# Engineering a minibinder against a bacterial TfoX N-terminal domain-containing protein

Target, a bacterial TfoX N-terminal domain-containing protein: MAYNELLANRVREALIDFPDVEEKKMFKGITFMVDGKMCVSVSGDELMCRVDPMLTDEILERNGCRAMIHSGKIMKGFVYVDQSVLKNTAEFDYFINLCKAYNKVAKAAKSKKKA

Starting minibinder: SNENLSPAEREEREERLAQIFLNAVFDGFSAKEIARLLRAEGASEAQIEKLFRDLAENLPGGEKFLREYLQ

Predicted starting complex, target first:
Amino acid sequence: MAYNELLANRVREALIDFPDVEEKKMFKGITFMVDGKMCVSVSGDELMCRVDPMLTDEILERNGCRAMIHSGKIMKGFVYVDQSVLKNTAEFDYFINLCKAYNKVAKAAKSKKKA
Amino acid sequence: SNENLSPAEREEREERLAQIFLNAVFDGFSAKEIARLLRAEGASEAQIEKLFRDLAENLPGGEKFLREYLQ
């Protein structure tokens, strides 16, 4: 399992005001779950941020930000932010606040079936 | 005809399925629950398996989900 523990501690501290934050080891990183939904993950030296999908294209224009690609497609609302960006405390706070804001309005996936 | 999607509409539908898949993975759903969710959205078994295989290839440790789906 390889992820930056110092970065994970920074995220943990940034989420300290949220009740019931769960941490899950996923994909050789650590994912911070808030209200049963992924909020942000630490993978290697990067954050994987879950943000408003409408912000994705804007964020991807920034240096140190890259898309999450799955099945050859850009996954809207998921962006990786490199450690070079995160060294700047204001940038770190900016991305964390985007994650927090989206988490409040995101809906968890549900496994409800119709027959 | 029940499905009359243009190529662009098919691409958008596939993107939406991948988006639903990934949201569910990171929301902590089991592989079987994810498969059921995707079936309810109209995904074929081939589409669902491809999403799990792509997860295994794209994210370190994602193979666990593929194994659980195939059980």

All structures and binding effects described here are computed predictions, and none has been measured.

## Trial 1: E15P/A18V

Both changes fall in the binder's first helix, where Glu15 rests against target Lys73 and Ala18 against target Met75. E15P/A18V renders the binder far less potent in predicted binding. The variant has no reliable modelled position on the target. Proline lacks the backbone NH that a helix needs, and β-branched valine favors helices less than alanine does, so either could distort this segment. The starting sequence remains the working design.

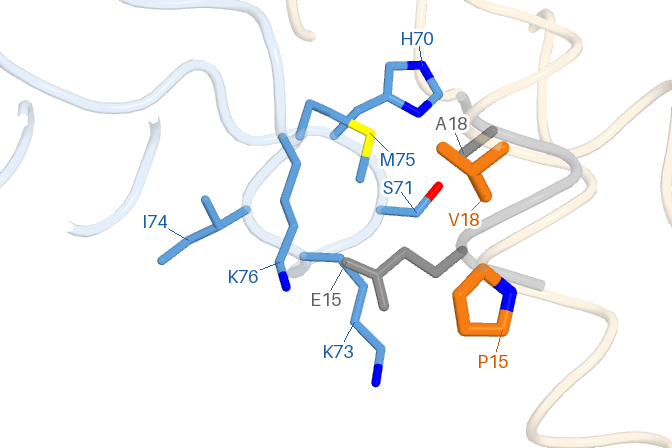
E15P/A18V near target Lys73 and Met75, with old side chains in gray, new ones in orange and target residues in blue. In every panel, a dashed line is a polar contact in that particular model; some don't hold up in repeat predictions, and the text doesn't count them.

## Trial 2: E15P/K50N

The change at Glu15, the neighbor of target Lys73, is now paired with one at binder Lys50, which only grazes target Ser71 from the third helix. The predicted hold on the target becomes much looser, and again no dependable complex emerges. Proline is common to both trials and is the likelier cause, although it is not tested alone. Neither change is kept.

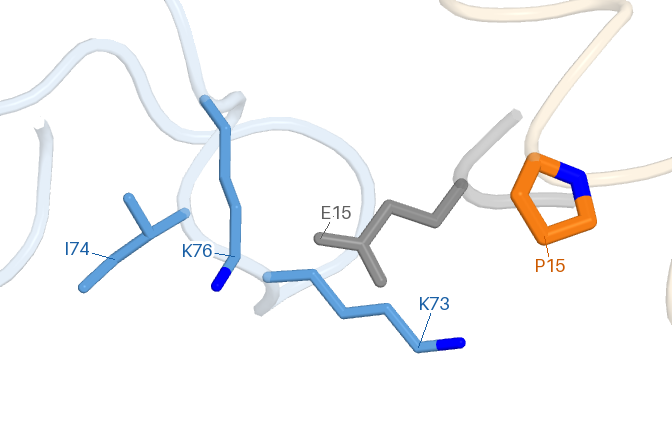
E15P beside target Lys73, Ile74 and Lys76.

## Trial 3: D54F

Asp54, in the binder's third helix, lies against target Ser71 and hydrogen bonds to it. With D54F, predicted affinity goes down. The new ring reaches target Met68, Ile69 and His70, but the bond to Ser71 disappears. Binder Glu15, Gln19 and Phe21 also stop packing against target Lys73, Lys76 and His70, respectively. The bulky group seems to gain local contact at the expense of the first helix's fit, and Asp54 stays.

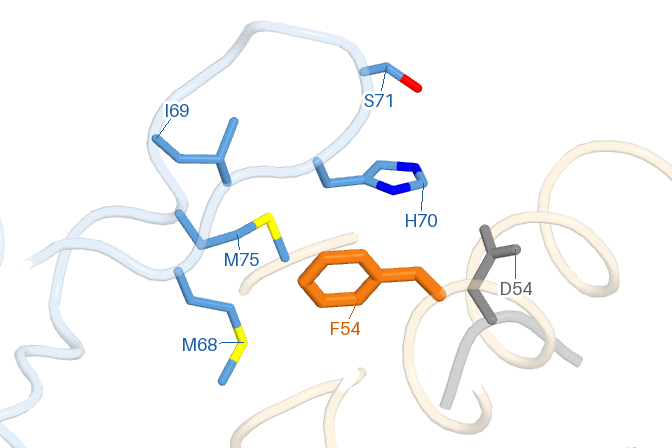
D54F with target Met68, Ile69, His70 and Ser71.

## Trial 4: D27E/D54A

Binder Asp27, in the first helix, forms a salt bridge with target Arg50 and hydrogen bonds to the backbone of target Met38 and Ala109. Binder Asp54 supplies the bond to target Ser71. Modelled engagement of the target wanes in the D27E/D54A variant.

Glu27 instead touches target Met33 and Ala109 and makes a backbone hydrogen bond with target Lys24, while Ala54 meets target His70. Binder Lys50 and Asn58 pick up contacts, but the first helix loses links to target Lys73 and Met75. The binder appears to shift once both aspartates are gone. Both changes are dropped.

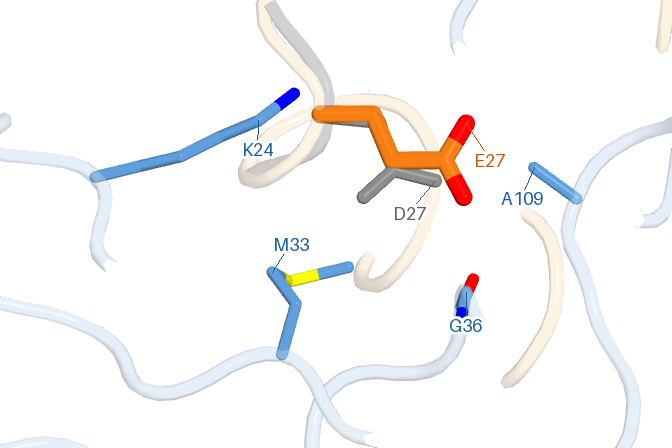
D27E near target Lys24, Met33 and Ala109, with the old binder laid onto the new pose.

## Trial 5: L22I

Leu22, in the binder's first helix, sits against a hydrophobic patch formed by target Met68, Met75 and Phe78. L22I is predicted to make the binder far more potent. Ile22 keeps these partners and adds target His70. Isoleucine is the same size as leucine but branches closer to the backbone, so the gain probably comes from a better match of shape. This variant becomes the working design.

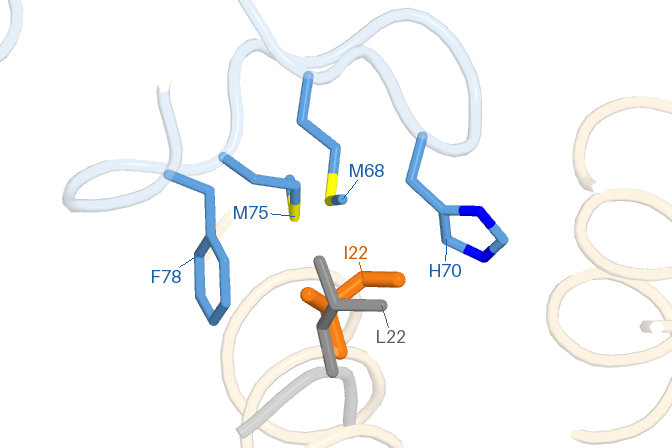
L22I among target Met68, His70, Met75 and Phe78.

## Trial 6: I22P/L59T/F65W

Binder Ile22 contacts target Met68, His70, Met75 and Phe78. Binder Leu59, in a loop, and Phe65, in the fourth helix, both lean on target Phe27. Together, the changes greatly loosen the predicted hold. No trustworthy bound arrangement is found. Proline may disrupt the first helix while threonine removes hydrophobic surface, but the effects cannot be separated. The working design is unchanged.

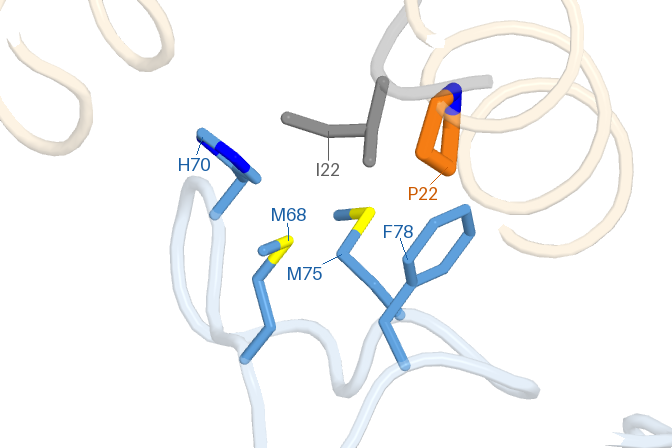
I22P with target Met68, His70, Met75 and Phe78.

## Trial 7: D27E/F29Q/G62V

Binder Asp27 bonds to target Arg50 and the Met38 backbone, and touches target Ala109, as does the binder's loop residue Phe29. Gly62, in the binder's fourth helix, just brushes target Phe27. Computed affinity falls sharply.

Glu27 keeps the salt bridge and meets target Lys37, but loses the backbone bond. Gln29 only skims target Lys110, while Val62 settles against target Phe27. The lost bond and aromatic packing may outweigh what valine adds, and the set is discarded.

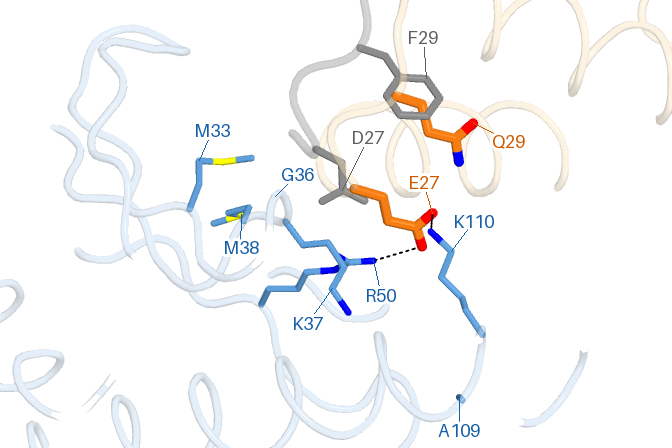
D27E/F29Q near target Lys37, Met38, Arg50, Ala109 and Lys110.

## Trial 8: E11D/E15D/D54S

In the binder's first helix, Glu11 forms a salt bridge with target Lys73 and Glu15 lies against the same lysine. Binder Asp54 bonds to target Ser71. Predicted engagement weakens in this variant.

The shorter Asp11 hardly reaches Lys73, and Asp15 takes over the salt bridge. Ser54 still touches Ser71 and bonds to its backbone. With so much preserved, the contacts do not clearly explain the loss, although aspartate's low helix propensity could contribute. None of the changes is carried forward.

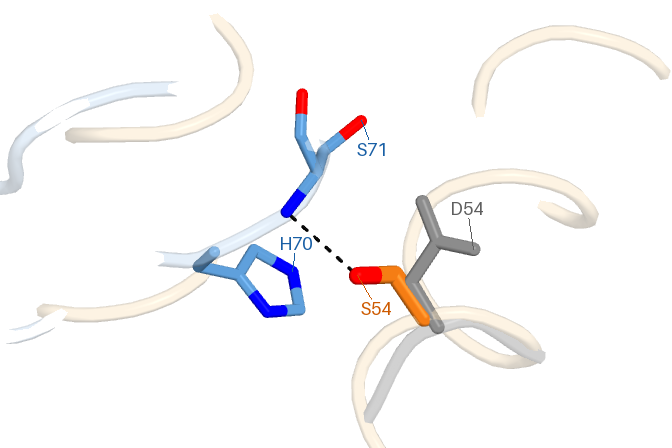
D54S beside target His70 and Ser71.

## Trial 9: E57K/L59F

Glu57, in the binder's third helix, has no lasting contact with the target, while binder Leu59 touches target Phe27. E57K/L59F renders the binder more potent in the prediction. Phe59 reaches both Phe27 and Met68 of the target, and Lys57 remains free of steady contact. A larger ring spanning these hydrophobic residues is a plausible reason, though the charge reversal may also matter. Both changes enter the working design.

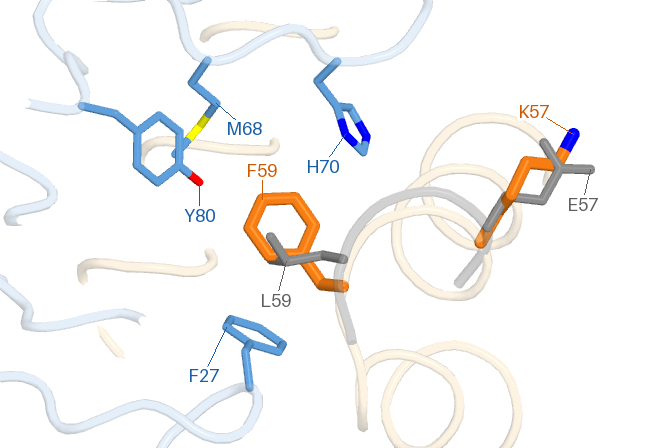
E57K/L59F with target Phe27, Met68, His70 and Tyr80.

## Trial 10: P60W

Pro60, in the same binder loop as Phe59, rests on target Lys28. The effect of P60W is a looser predicted hold. Trp60 touches both Lys28 and Phe27 of the target, but binder Phe26 loses its contact with target Met26. Proline's rigidity may help shape the loop, or the indole may displace its neighbors. Pro60 is retained.

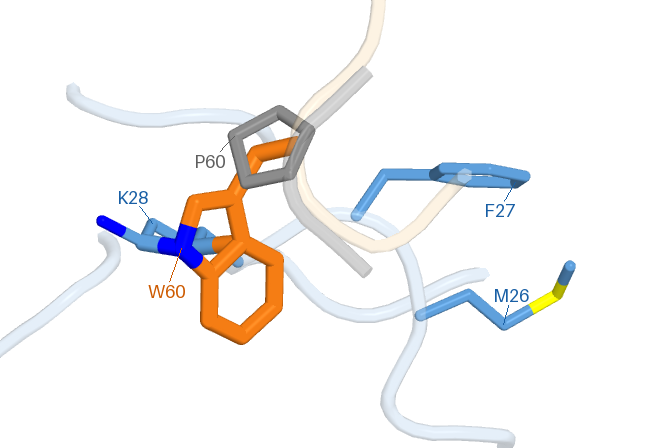
P60W near target Met26, Phe27 and Lys28.

## Trial 11: I22K/D54E/P60V

These changes involve binder Ile22 on the hydrophobic patch, Asp54 at target Ser71 and Pro60 at target Lys28. Predicted affinity drops steeply, and the binder cannot be placed with confidence. Burying a lysine charge among target Met68, Met75 and Phe78 would be costly, though the other changes may share the blame. The working design stands.

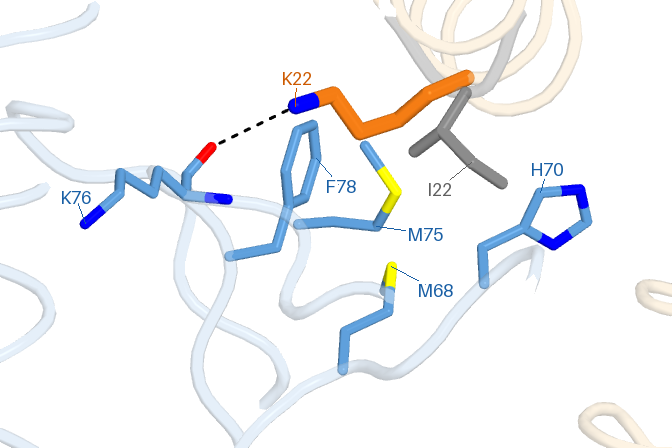
I22K among target Met68, His70, Met75 and Phe78.

## Trial 12: I22H/F26I

Binder Phe26 lies one helical turn from Ile22 and shares target Met68 and Phe78 with it. It also touches target Met26, Phe27, Met38 and Met48, and its backbone bonds to that of Met38. Modelled engagement fades greatly with I22H/F26I, and no credible bound position remains. A polar histidine and a smaller side chain in place of the ring probably leave this hydrophobic surface poorly covered. Neither is adopted.

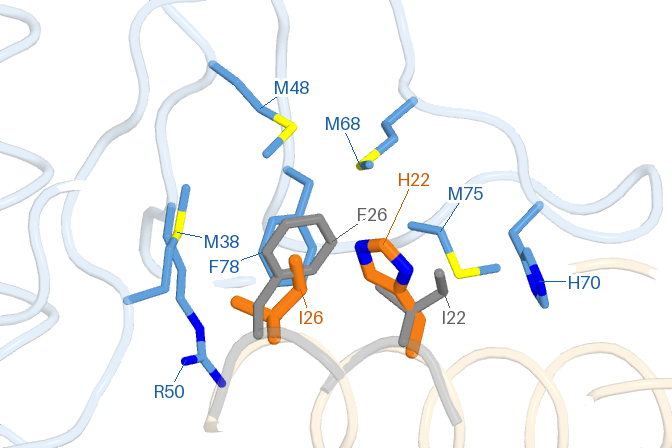
I22H/F26I with target Met38, Met48, Met68, His70, Met75 and Phe78.

## Trial 13: D27L/K50L/F65W

On the binder, Asp27 pairs with target Arg50, Lys50 grazes target Ser71, and Phe65 contacts target Phe27. The combination is predicted to make the binder far less potent, and the modelled complex becomes unreliable. Leucine at position 27 cannot form a salt bridge, which makes it a reasonable suspect, though this trial does not isolate it. The working design keeps its sequence.

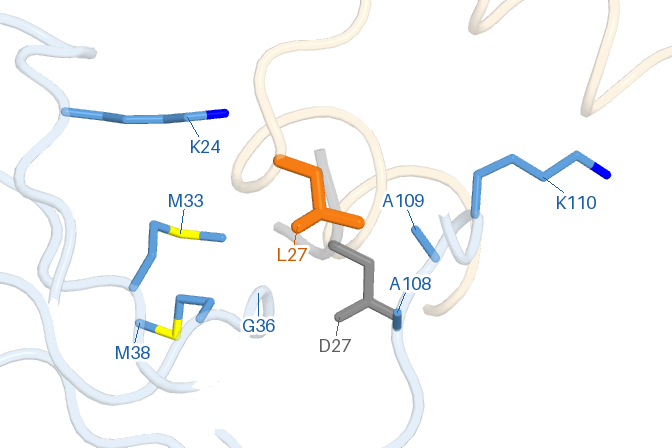
D27L near target Met33, Gly36, Met38 and Ala109.

## Trial 14: K50R/F59E

Binder Lys50 makes only glancing contact with target Ser71, whereas binder Phe59 spans target Phe27 and Met68. The predicted hold loosens with K50R/F59E. The new arginine finds no steady partner, Glu59 touches only Phe27, and binder Phe26 loses its backbone bond to target Met38. A carboxylate is probably a poor substitute for a ring between hydrophobic side chains, in keeping with trial 9. The pair is set aside.

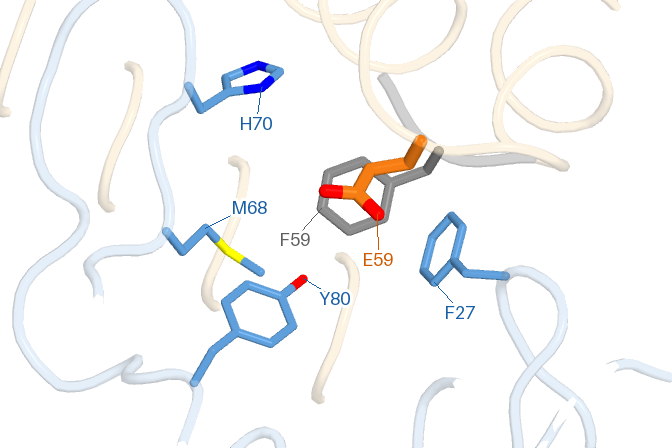
F59E with target Phe27, Met68, His70 and Tyr80.

## Trial 15: F65W

The change at binder Phe65, which leans on target Phe27, is now made alone. Predicted affinity stays about level. Trp65 keeps Phe27 and also reaches target Met26, so the site appears to accept a larger ring without rewarding it. This suggests that the accompanying changes drove the losses in trials 6 and 13. The working design keeps Phe65 after this trial.

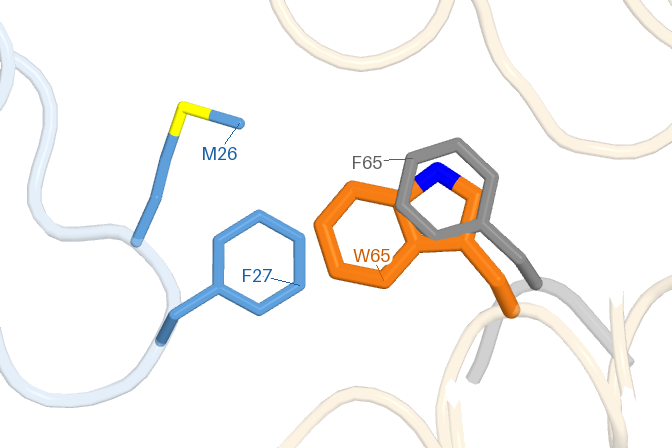
F65W beside target Met26 and Phe27.

## Trial 16: R13L/V25A/F65W

Arg13, in the binder's first helix, has no stable target contact. Val25, farther along that helix, and Phe65 both touch target Phe27. Predicted engagement intensifies in this variant.

Leu13 stays clear of the target, Ala25 only brushes target Met26 and Phe27, and Trp65 contacts Phe27. Binder Leu51 and Phe59 now pack against target His70, and binder Asp27 regains its bond to the backbone of target Met38, although binder Phe26 loses its own. Since F65W alone was neutral, the gain seems to need at least one other change. Perhaps alanine makes room for the indole and lets the binder settle. All three changes join the working design.

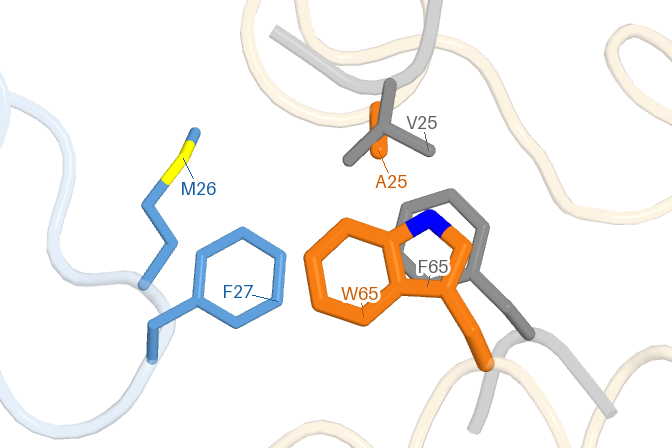
V25A/F65W around target Met26 and Phe27.

## Trial 17: F21T/R36Y

Phe21, in the binder's first helix, lies against target His70, while Arg36, in the second helix, makes no persistent target contact. F21T/R36Y greatly reduces the binder's predicted potency. Thr21 still touches His70 and Tyr36 remains away from the target, but binder Leu51 no longer packs on His70. These modest differences do not fully explain so large a loss, and the ring at position 21 may also support the binder's fold. Both changes are rejected.

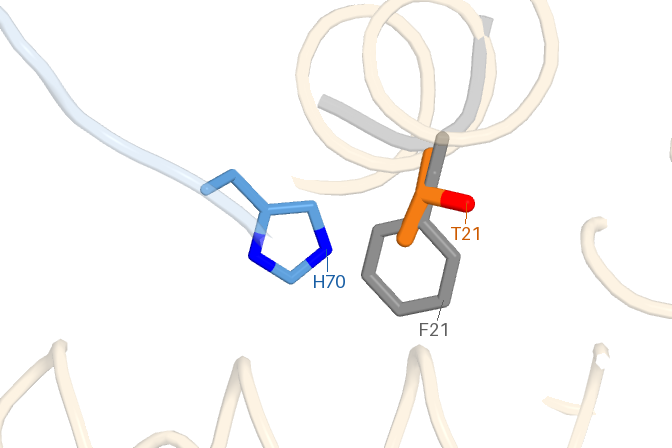
F21T beside target His70.

## Trial 18: D27T

Binder Asp27 links target Arg50 with the backbone of target Met38 and Ala109. Replacing it with threonine gives a much looser predicted hold, with no convincing bound structure. Because the change is made alone, it shows that the model depends on this residue. Threonine lacks the charge, and the glutamate variants lacked the bond to Met38, so both charge and length probably matter. Asp27 stays.

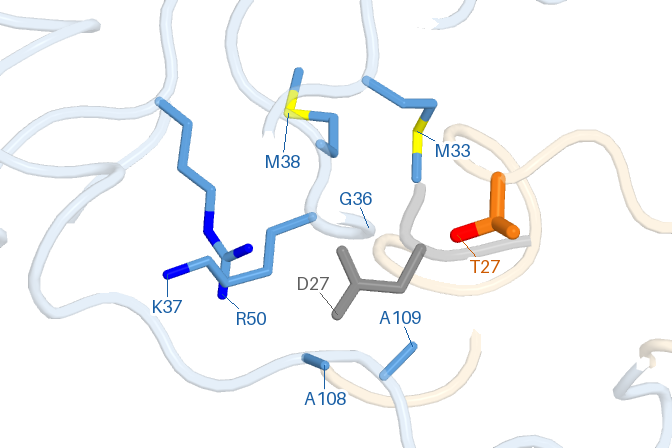
D27T near target Met38, Arg50 and Ala109.

## Trial 19: Q19F/F26L

Gln19, in the binder's first helix, touches target Met75 and Lys76 and bonds to the Lys76 backbone. Binder Phe26 fills the hydrophobic site around target Met38, Met48 and Phe78. Computed affinity goes far down, and the binder's placement becomes uncertain. Phenylalanine cannot supply glutamine's hydrogen bond, and leucine may underfill the site, as isoleucine may have in trial 12. Neither change is carried forward.

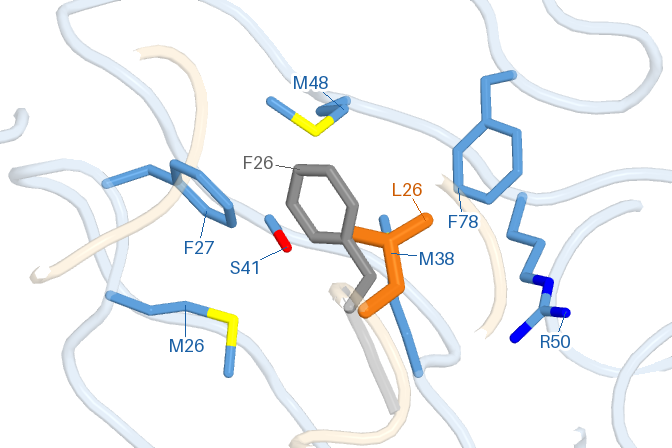
F26L near target Phe27, Met38, Met48 and Phe78, with the variant laid onto the earlier design's pose.

## The resulting design

The best design overall comes from trial 16 and carries R13L/L22I/V25A/E57K/L59F/F65W. Its interface is modelled with confidence, and it is predicted to bind far better than the starting sequence.

Final minibinder: SNENLSPAEREELEERLAQIFINAAFDGFSAKEIARLLRAEGASEAQIEKLFRDLAKNFPGGEKWLREYLQ

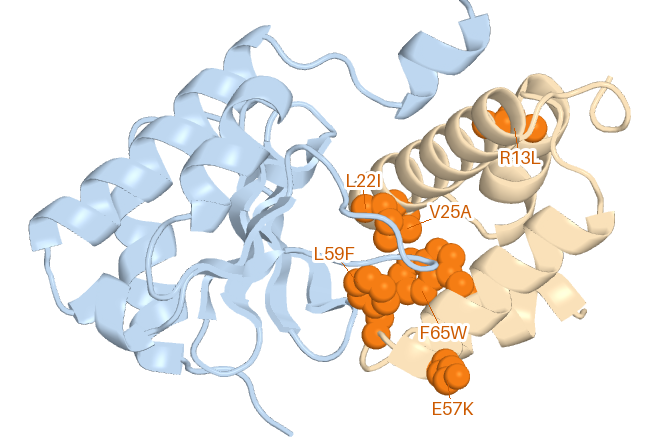
The whole final complex, with the target in pale blue, the binder in pale orange and side chains that differ from the start as orange spheres.

## What this target wants from a binder

The predictions favor a closely fitted hydrophobic center on the binder's first helix. Isoleucine at position 22 suits target Met68, His70, Met75 and Phe78, and phenylalanine at 26 covers the adjoining surface around target Met38 and Met48. Aromatic residues are also favored at binder position 21, against target His70, and at 59, across target Phe27 and Met68, though the evidence for 21, 26 and 59 comes from combined changes. Position 65 accepts phenylalanine or tryptophan.

Around this center, the predictions favor specific polar partners. The best supported is binder Asp27, for target Arg50 and the nearby backbone. Binder Asp54 at target Ser71 is also worth keeping, as is Pro60 at target Lys28 and, less certainly, Gln19 at target Lys76 and Glu11 at target Lys73.

Designs fare poorly in the predictions when they carry proline within the first helix, polar or charged groups at 22 or 59, or smaller side chains at 21 or 26. Added bulk at 54 or 60 is also disfavored, since it makes new local contacts while giving up others across the interface.